User: A lone tryptophan sits among the aromatic side chains of the binding site on my target, a MarR family transcriptional regulator from Paenibacillaceae. What does this surface want from an 86-residue minibinder?

Target: MEVGGNPTARKLIEAFDRFRKSDWRKPSIDGHRPSELRVLFHIQRGTEKNGKGMTVSEISSKLEVTSPTVTQLIKSLEAEGLVERRNDLEDRRVVRVRLTEEGNRLSKRATEAFYSNFTGLYAHLGEEQSAQLADLLGKVYEYLEEKHRQDKLQR

Starting binder: GKLSPEEMKLLEALLELPPILAALFSPDPDDDDRFRDFFNAVLGRDKRAISKFEEEMDDVDDDSDIGRIGFFAANLEFIYDEANDD

Folding the sequences together gives this model.
Amino acid sequence: MEVGGNPTARKLIEAFDRFRKSDWRKPSIDGHRPSELRVLFHIQRGTEKNGKGMTVSEISSKLEVTSPTVTQLIKSLEAEGLVERRNDLEDRRVVRVRLTEEGNRLSKRATEAFYSNFTGLYAHLGEEQSAQLADLLGKVYEYLEEKHRQDKLQR
Amino acid sequence: GKLSPEEMKLLEALLELPPILAALFSPDPDDDDRFRDFFNAVLGRDKRAISKFEEEMDDVDDDSDIGRIGFFAANLEFIYDEANDD
């Protein structure tokens, strides 16, 4: 895109457009979407903390996603053998979701992959450029936040 | 694995990127003038360039663009939750 012959402005626009069109929205671990992997992660961590597994309500609260959506994700993951449902030992009306052995392996693999991608990015940029990027993103965010607030006051 | 304070600083900044992308490329009509003002400062005042940017924002499937931004945000949130799990 040519922008009045300003190469810096063109480079900036192209950079933001490349982030918008990024393929990381497609990447999956073993064919699973990030929302599915996020569910597995939170069930794993919640089970580690409470020893019992998590209810749909607890998962819904943690993920900030509606209970019907969580229920559909759990049904899919259960059909794939990644989670299982069990009644609570103290209140049999309560159903808790836990990871299966395969679910635990997938959750660990996904966590390691996402973590490795981020630490790889930091290593690629190095400390100085990472700090510069963080500062510049903060400045862009603050500008957009302030502009949005001013626009709301005029409406 | 834990992240160093410097790694956490970068991660926290990257969590600002999805709202930035949403603000720059959102199909929300109420936000279009803010996008246009931003790109006027960068692109100059070329009406054709502004119209082309608006067309790209409204391209084929607005929910698809929002879905891509949401997916990116979910990945960053996942890493952030892992790094700050208590």
């Amino acid at each position: 895109m040519e922008v009045g012959g300003n190469p810096t402005a063109r480079k900036l626009i192209e950079a933001f457009d490349r982030f918008r069109k990024s393929d990381w929205r497609k990447p999956s671990i073993d064919g699973h979407r990030p929302s599915e992997l996020r569910v597995l992660f939170h069930i794993q961590r919640g089970t580690e903390k409470n020893g019992k597994g998590m209810t749909v309500s607890e998962i819904s609260s943690k993920l900030e996603v509606t209970s019907p959506t969580v229920t559909q994700l759990i049904k899919s993951l259960e059909a794939e053998g990644l989670v299982e449902r069990r009644n609570d030992l103290e209140d049999r009306r309560v159903v808790r979701v836990r990871l299966t052995e395969e679910g635990n392996r997938l959750s660990k693999r996904a966590t390691e992959a996402f973590y490795s991608n981020f630490t790889g990015l930091y290593a690629h940029l190095g400390e100085e450029q990472s700090a510069q990027l963080a500062d510049l993103l903060g400045k862009v965010y603050e500008y957009l936040e302030e502009k949005h607030r001013q626009d709301k006051l005029q409406r | 694995g834990k992240l160093s304070p410097e790694e956490m600083k970068l991660l926290e900044a990257l969590l600002e990127l999805p709202p930035i992308l949403a603000a720059l490329f959102s199909p929300d009509p109420d936000d279009d003038d803010r996008f246009r003002d931003f790109f006027n400062a960068v692109l100059g005042r070329d009406k054709r360039a502004i119209s082309k940017f608006e067309e790209e924002m409204d391209d084929v499937d607005d929910d698809s663009d929002i879905g891509r931004i949401g997916f990116f945000a979910a990945n960053l949130e996942f890493i952030y939750d892992e790094a700050n799990d208590d």

Model: The binder lays helices 1 and 4 against a largely hydrophobic surface that includes the target's Trp24, Phe16, Phe114, Phe118 and Tyr141. All structures and outcomes here are computed, with nothing measured in a lab. Each round compares one binder mutation with the working design, the best version so far.

User: What does leucine 17 to tryptophan do?

Model: Predicted affinity is lower. Leu17, in binder helix 1, nestles against the target's Phe16 and Phe19, and the mutant cannot be placed reliably. The double ring is probably too large for that space.

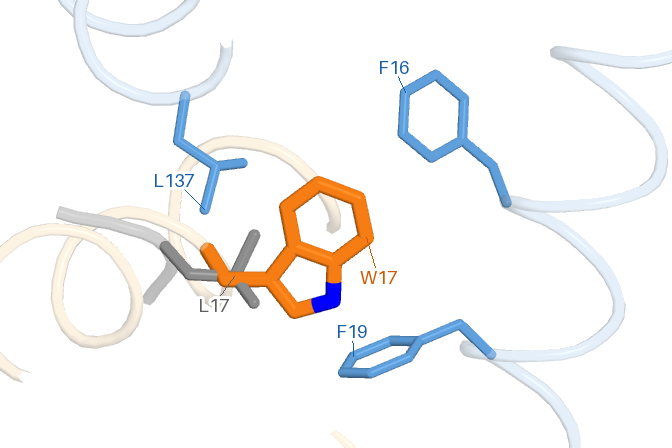
Leucine 17 to tryptophan, with the old side chain gray, the new one orange, and target residues Phe16, Phe19 and Leu137 blue. Here and below, any dashes link polar atoms that lie close in one sampled model; the discussion ignores those that don't recur across predictions.

User: And aspartate 37 to tyrosine?

Model: It is expected to hurt. Asp37, in binder helix 2, has no lasting contact with the target, yet the binding arrangement becomes uncertain with tyrosine. The contacts do not explain why.

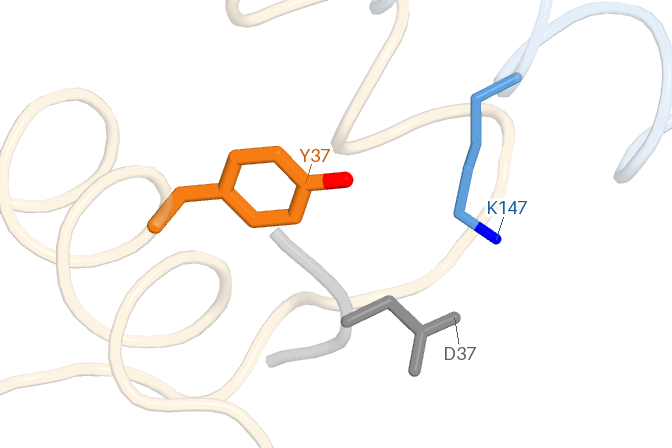
Aspartate 37 to tyrosine, overlaid on the earlier pose, near target Lys147.

User: How about leucine 14 to arginine?

Model: This lowers predicted affinity. Leu14 of binder helix 1 rests on the target's Phe118, while the arginine version finds no convincing fit. Burying a charge among hydrophobic side chains is the likely cost.

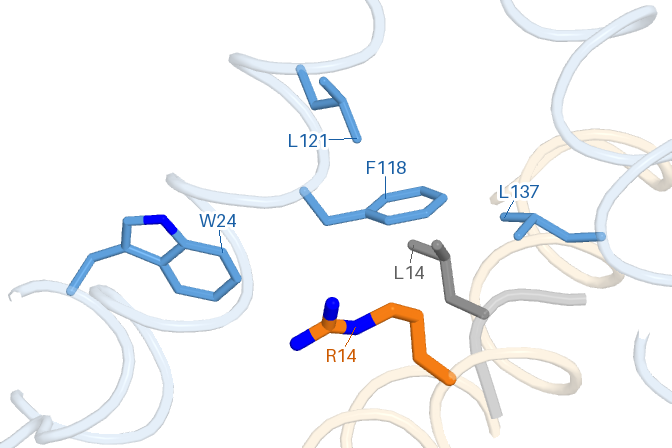
Leucine 14 to arginine, with target Trp24, Phe118, Leu121 and Leu137.

User: What happens with isoleucine 20 to leucine?

Model: The mutation is expected to hurt. Ile20, on binder helix 1, fits among the target's Phe16, Val140, Tyr141 and Leu144, and with leucine the pose is in doubt. The two side chains are equal in size but branch differently, which suggests that this pocket is sensitive to shape.

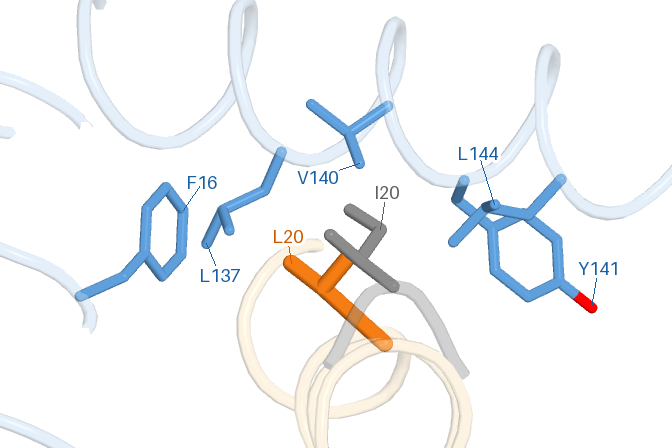
Isoleucine 20 to leucine, amid target Phe16, Leu137, Val140, Tyr141 and Leu144.

User: And phenylalanine 78 to isoleucine?

Model: Predicted affinity is about the same, so phenylalanine stays. From binder helix 4, Phe78 touches the target's Arg38, Phe41, Thr111 and Phe114. Isoleucine keeps only the aromatic partners, while binder Ile79 picks up target Tyr115, perhaps offsetting the loss.

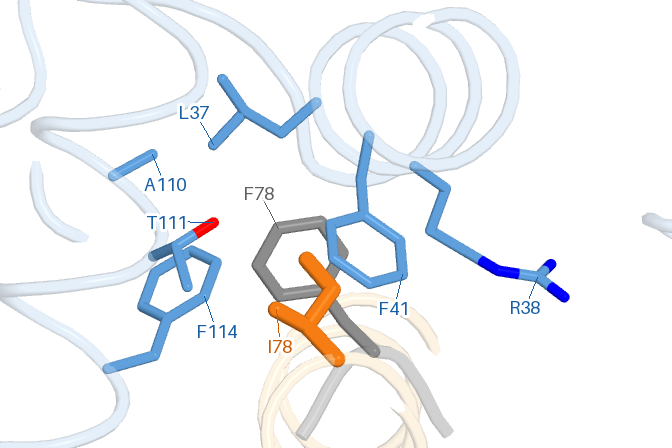
Phenylalanine 78 to isoleucine, facing target Arg38, Phe41, Thr111 and Phe114.

User: What about aspartate 32 to phenylalanine?

Model: Predicted affinity is much higher, and Phe32 joins the working design. Aspartate at this spot in binder helix 2 has no stable partner on the target, whereas the ring lies against the target's Tyr141, Glu145 and His148. Next door, binder Asp33 gains a hydrogen bond to that histidine. The ring probably extends the buried surface beyond the patch that helix 1 covers.

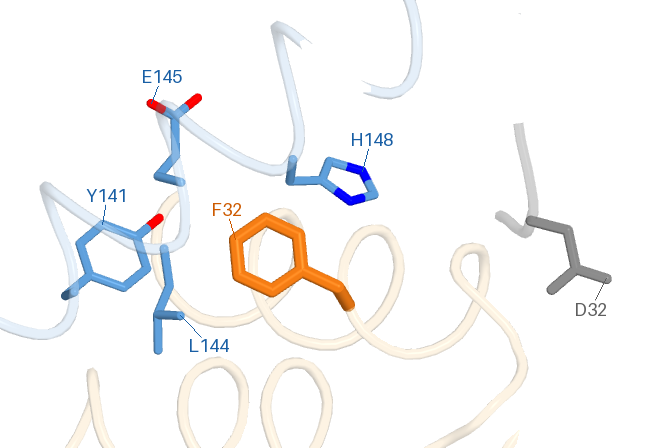
Aspartate 32 to phenylalanine, with the old binder overlaid on the new pose, beside target Tyr141, Leu144, Glu145 and His148.

User: How does leucine 14 to methionine fare?

Model: It leaves predicted affinity essentially unchanged, and leucine is kept. The binder side chain trades the target's Phe118 for Leu121. Taken with the arginine result, this suggests that the position needs hydrophobic character but allows some freedom of shape.

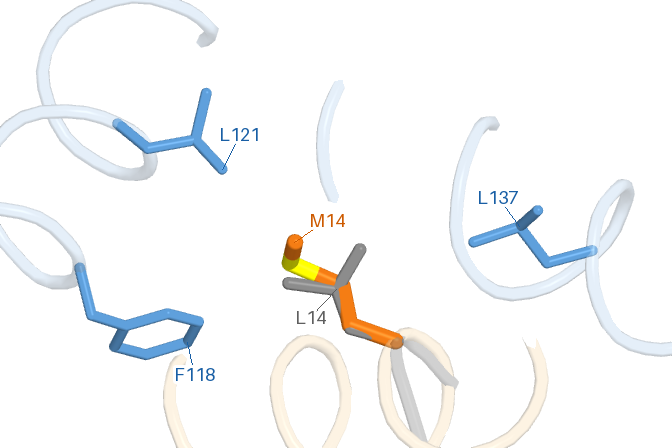
Leucine 14 to methionine, with target Phe118, Leu121 and Leu137.

User: And phenylalanine 78 to methionine?

Model: No real change in affinity is predicted, so Phe78 remains. In the working design it reaches the target's Leu37, Arg38, Phe41, Thr111 and Phe114, and methionine retains only Leu37. Since isoleucine is also tolerated, the ring appears dispensable despite its many neighbours.

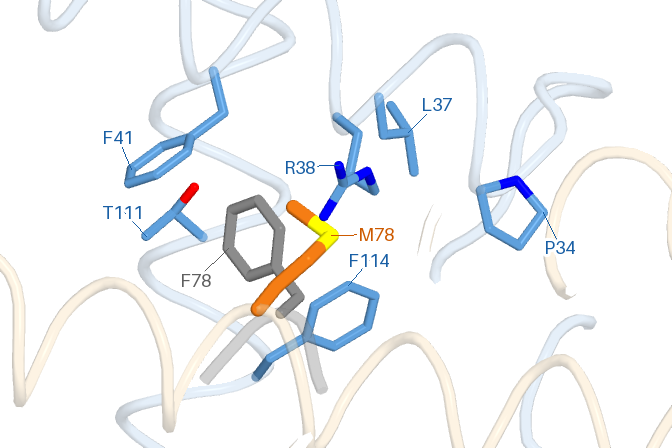
Phenylalanine 78 to methionine, near target Leu37, Arg38, Phe41, Thr111 and Phe114.

User: What does aspartate 85 to histidine do?

Model: Predicted affinity holds level, and the mutation is not adopted. Asp85, in the binder's tail, forms salt bridges with the target's Arg45 and Lys62, while histidine simply leans on Arg45. Those charge pairs may be worth little where water can compete for them.

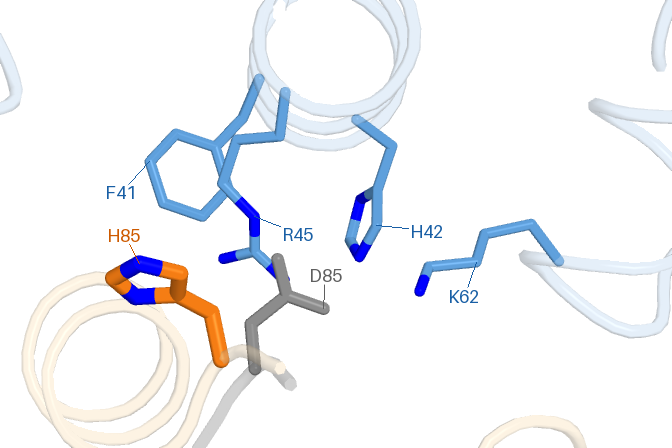
Aspartate 85 to histidine, with target Phe41, His42, Arg45 and Lys62.

User: How about alanine 13 to valine?

Model: That is expected to hurt badly. Ala13 of binder helix 1 sits against the target's Ala134, and valine leaves no dependable model of the complex. The helices probably pass too close here to admit a branched side chain.

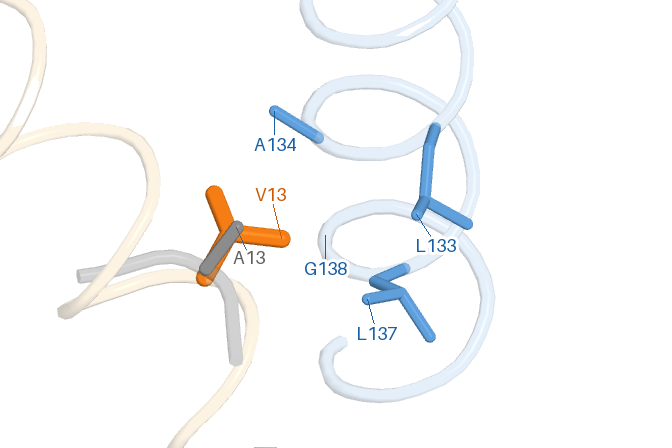
Alanine 13 to valine, overlaid on the earlier pose, against target Leu133, Ala134, Leu137 and Gly138.

User: And aspartate 62 to tryptophan?

Model: Predicted affinity is far lower. From a binder loop, Asp62 lies along the target's Arg25 and forms a salt bridge with its Arg33, which tryptophan only grazes. Farther off, binder Glu16 loses its hydrogen bond to target Gly138. A small acid seems to suit these arginines better than a bulky neutral ring, though the wider shifts may contribute.

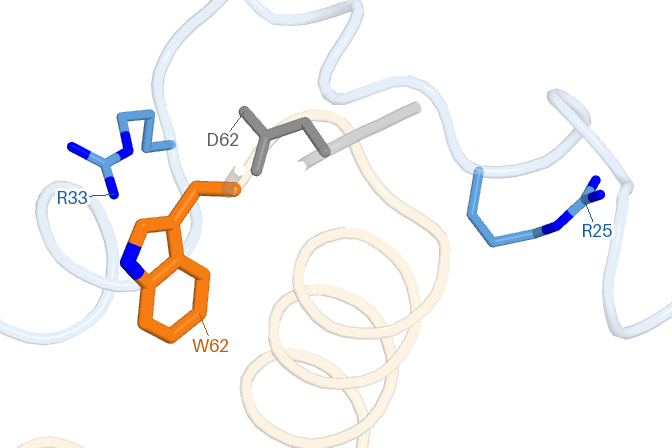
Aspartate 62 to tryptophan, beside target Arg25 and Arg33.

User: What comes of leucine 11 to phenylalanine?

Model: It is expected to hurt. Both side chains reach from binder helix 1 to the target's Phe118, so that contact alone gives no explanation. The larger, stiffer ring might nudge the helix out of position.

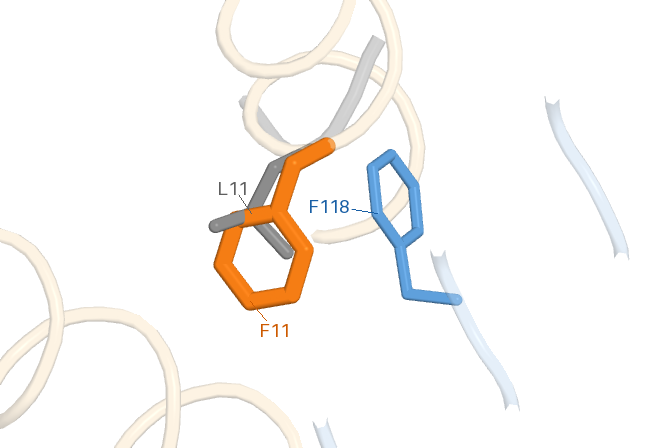
Leucine 11 to phenylalanine, next to target Phe118.

User: And lysine 2 to leucine?

Model: The predicted effect is neutral, so lysine stays. In the binder's opening loop, Lys2 makes a backbone hydrogen bond to the target's Tyr115, and leucine holds no regular contact. That bond at the chain's end apparently matters little.

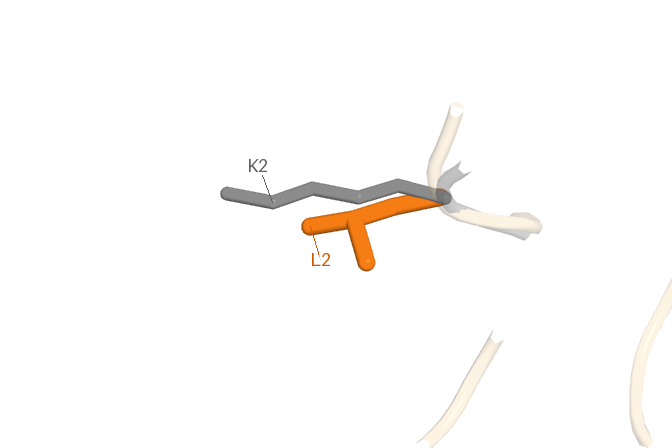
Lysine 2 to leucine, with no target residue near enough to draw.

User: What about glutamate 16 to glutamine?

Model: Predicted affinity hardly moves, and glutamate is retained. Glu16, in binder helix 1, hydrogen-bonds to the backbone of the target's Gly138 and lies against its Tyr141. Glutamine loses the bond but keeps the tyrosine contact, so neither the charge nor that bond looks essential.

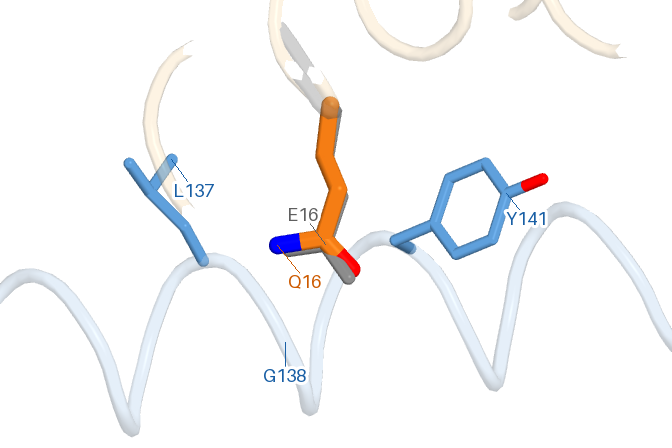
Glutamate 16 to glutamine, with target Leu137, Gly138 and Tyr141.

User: How does phenylalanine 25 to tyrosine fare?

Model: It is expected neither to help nor to hurt, so Phe25 stays. At the end of binder helix 1, this ring meets the target's Phe16, Asp17 and Arg20. Tyrosine preserves the packing with Phe16 and Arg20 and hydrogen-bonds to the Asp17 backbone, which may only repay the cost of taking its hydroxyl out of water.

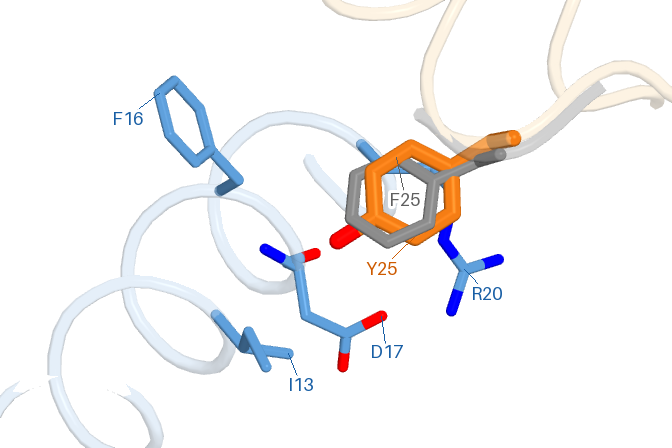
Phenylalanine 25 to tyrosine, with target Ile13, Phe16, Asp17 and Arg20.

User: And glutamate 7 to glutamine?

Model: Predicted affinity is similar, leaving the working design as it is. Either residue, early in binder helix 1, lies against the target's Phe118 and Tyr122. The contact probably depends on their shared shape more than on charge.

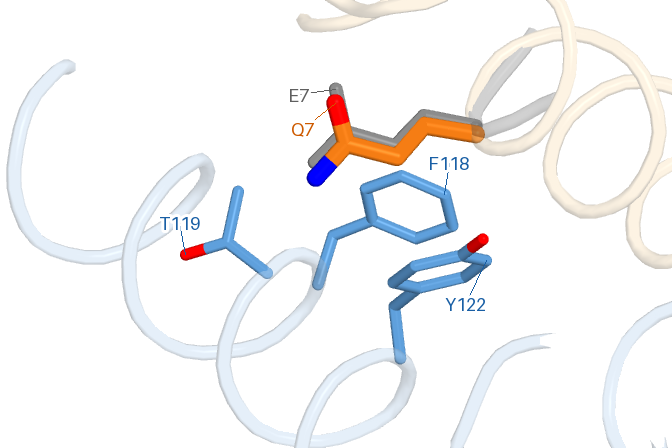
Glutamate 7 to glutamine, near target Phe118, Thr119 and Tyr122.

User: What does phenylalanine 25 to arginine do?

Model: This round gives lower predicted affinity. Arginine gains a salt bridge to the target's Asp17, but gives up the contact with target Phe16 and brings a positive charge close to target Arg20. Tyrosine has neither drawback, so lost aromatic packing and repulsion plausibly outweigh the new pairing.

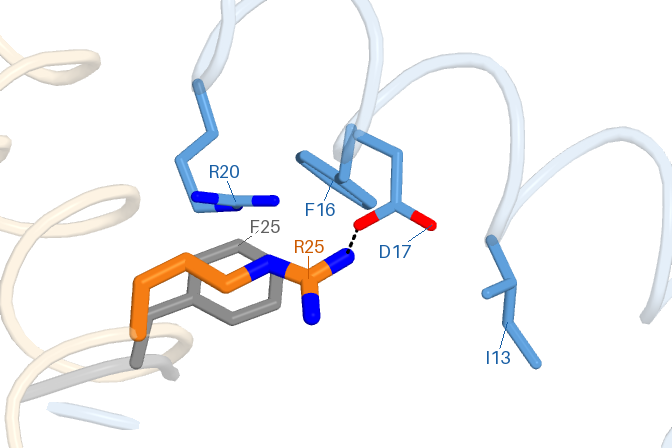
Phenylalanine 25 to arginine, with target Ile13, Phe16, Asp17 and Arg20.

User: How about glutamate 54 to tyrosine?

Model: It is expected to help, and Tyr54 is carried forward. Glu54, in binder helix 3, touches the target's Ser35 and forms a salt bridge with its Arg38. Tyrosine gives up that pairing to spread across target Pro34, Ser35 and Arg38. Binder Met57 also reaches that proline, and binder Asp58 hydrogen-bonds to the serine's backbone, suggesting that this stretch of helix settles more closely.

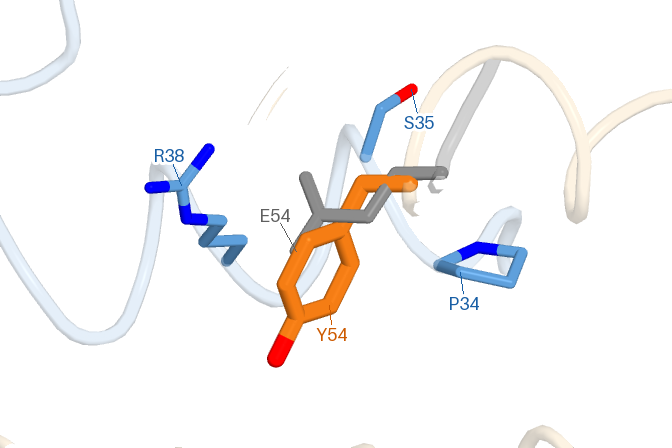
Glutamate 54 to tyrosine, against target Pro34, Ser35 and Arg38.

User: Which design comes out best overall?

Model: The one combining aspartate 32 to phenylalanine with glutamate 54 to tyrosine. Its predicted affinity is far higher than the starting binder's, and its interface is modelled with confidence.

Final binder: GKLSPEEMKLLEALLELPPILAALFSPDPDDFDRFRDFFNAVLGRDKRAISKFYEEMDDVDDDSDIGRIGFFAANLEFIYDEANDD

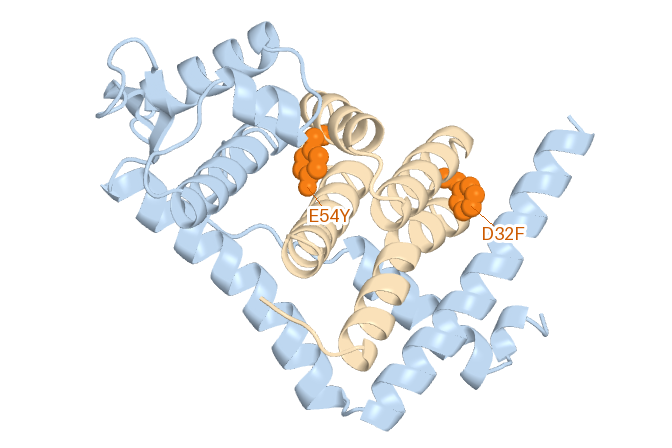
The whole final complex, with the target pale blue, the binder pale orange, and the binder's changed side chains, Phe32 and Tyr54, as orange spheres.

User: So what does this target want from a binder?

Model: The predictions favor a closely fitted hydrophobic face on binder helix 1, set against the target's Phe16, Phe19, Phe118, Ala134 and Tyr141. On the binder, that means a small Ala13, leucines at 11 and 17, isoleucine at 20, leucine or methionine at 14, and phenylalanine or tyrosine at 25. Helix 4 covers the target's Trp24 and Phe114, with several hydrophobic side chains acceptable at binder position 78.

Around that core, they favor an aromatic ring at binder position 32, against target Tyr141 and His148, and another at 54, against target Pro34 and Arg38. Aspartate is preferred to tryptophan at binder position 62, near target Arg25, while the binder's charges at 2, 7, 16 and 85 each seem optional.

They weigh against tyrosine at binder position 37, for unclear reasons, against extra bulk or altered branching at 11, 13, 17 and 20, and against arginine at 14 or 25, where the binder meets the target's aromatic rings.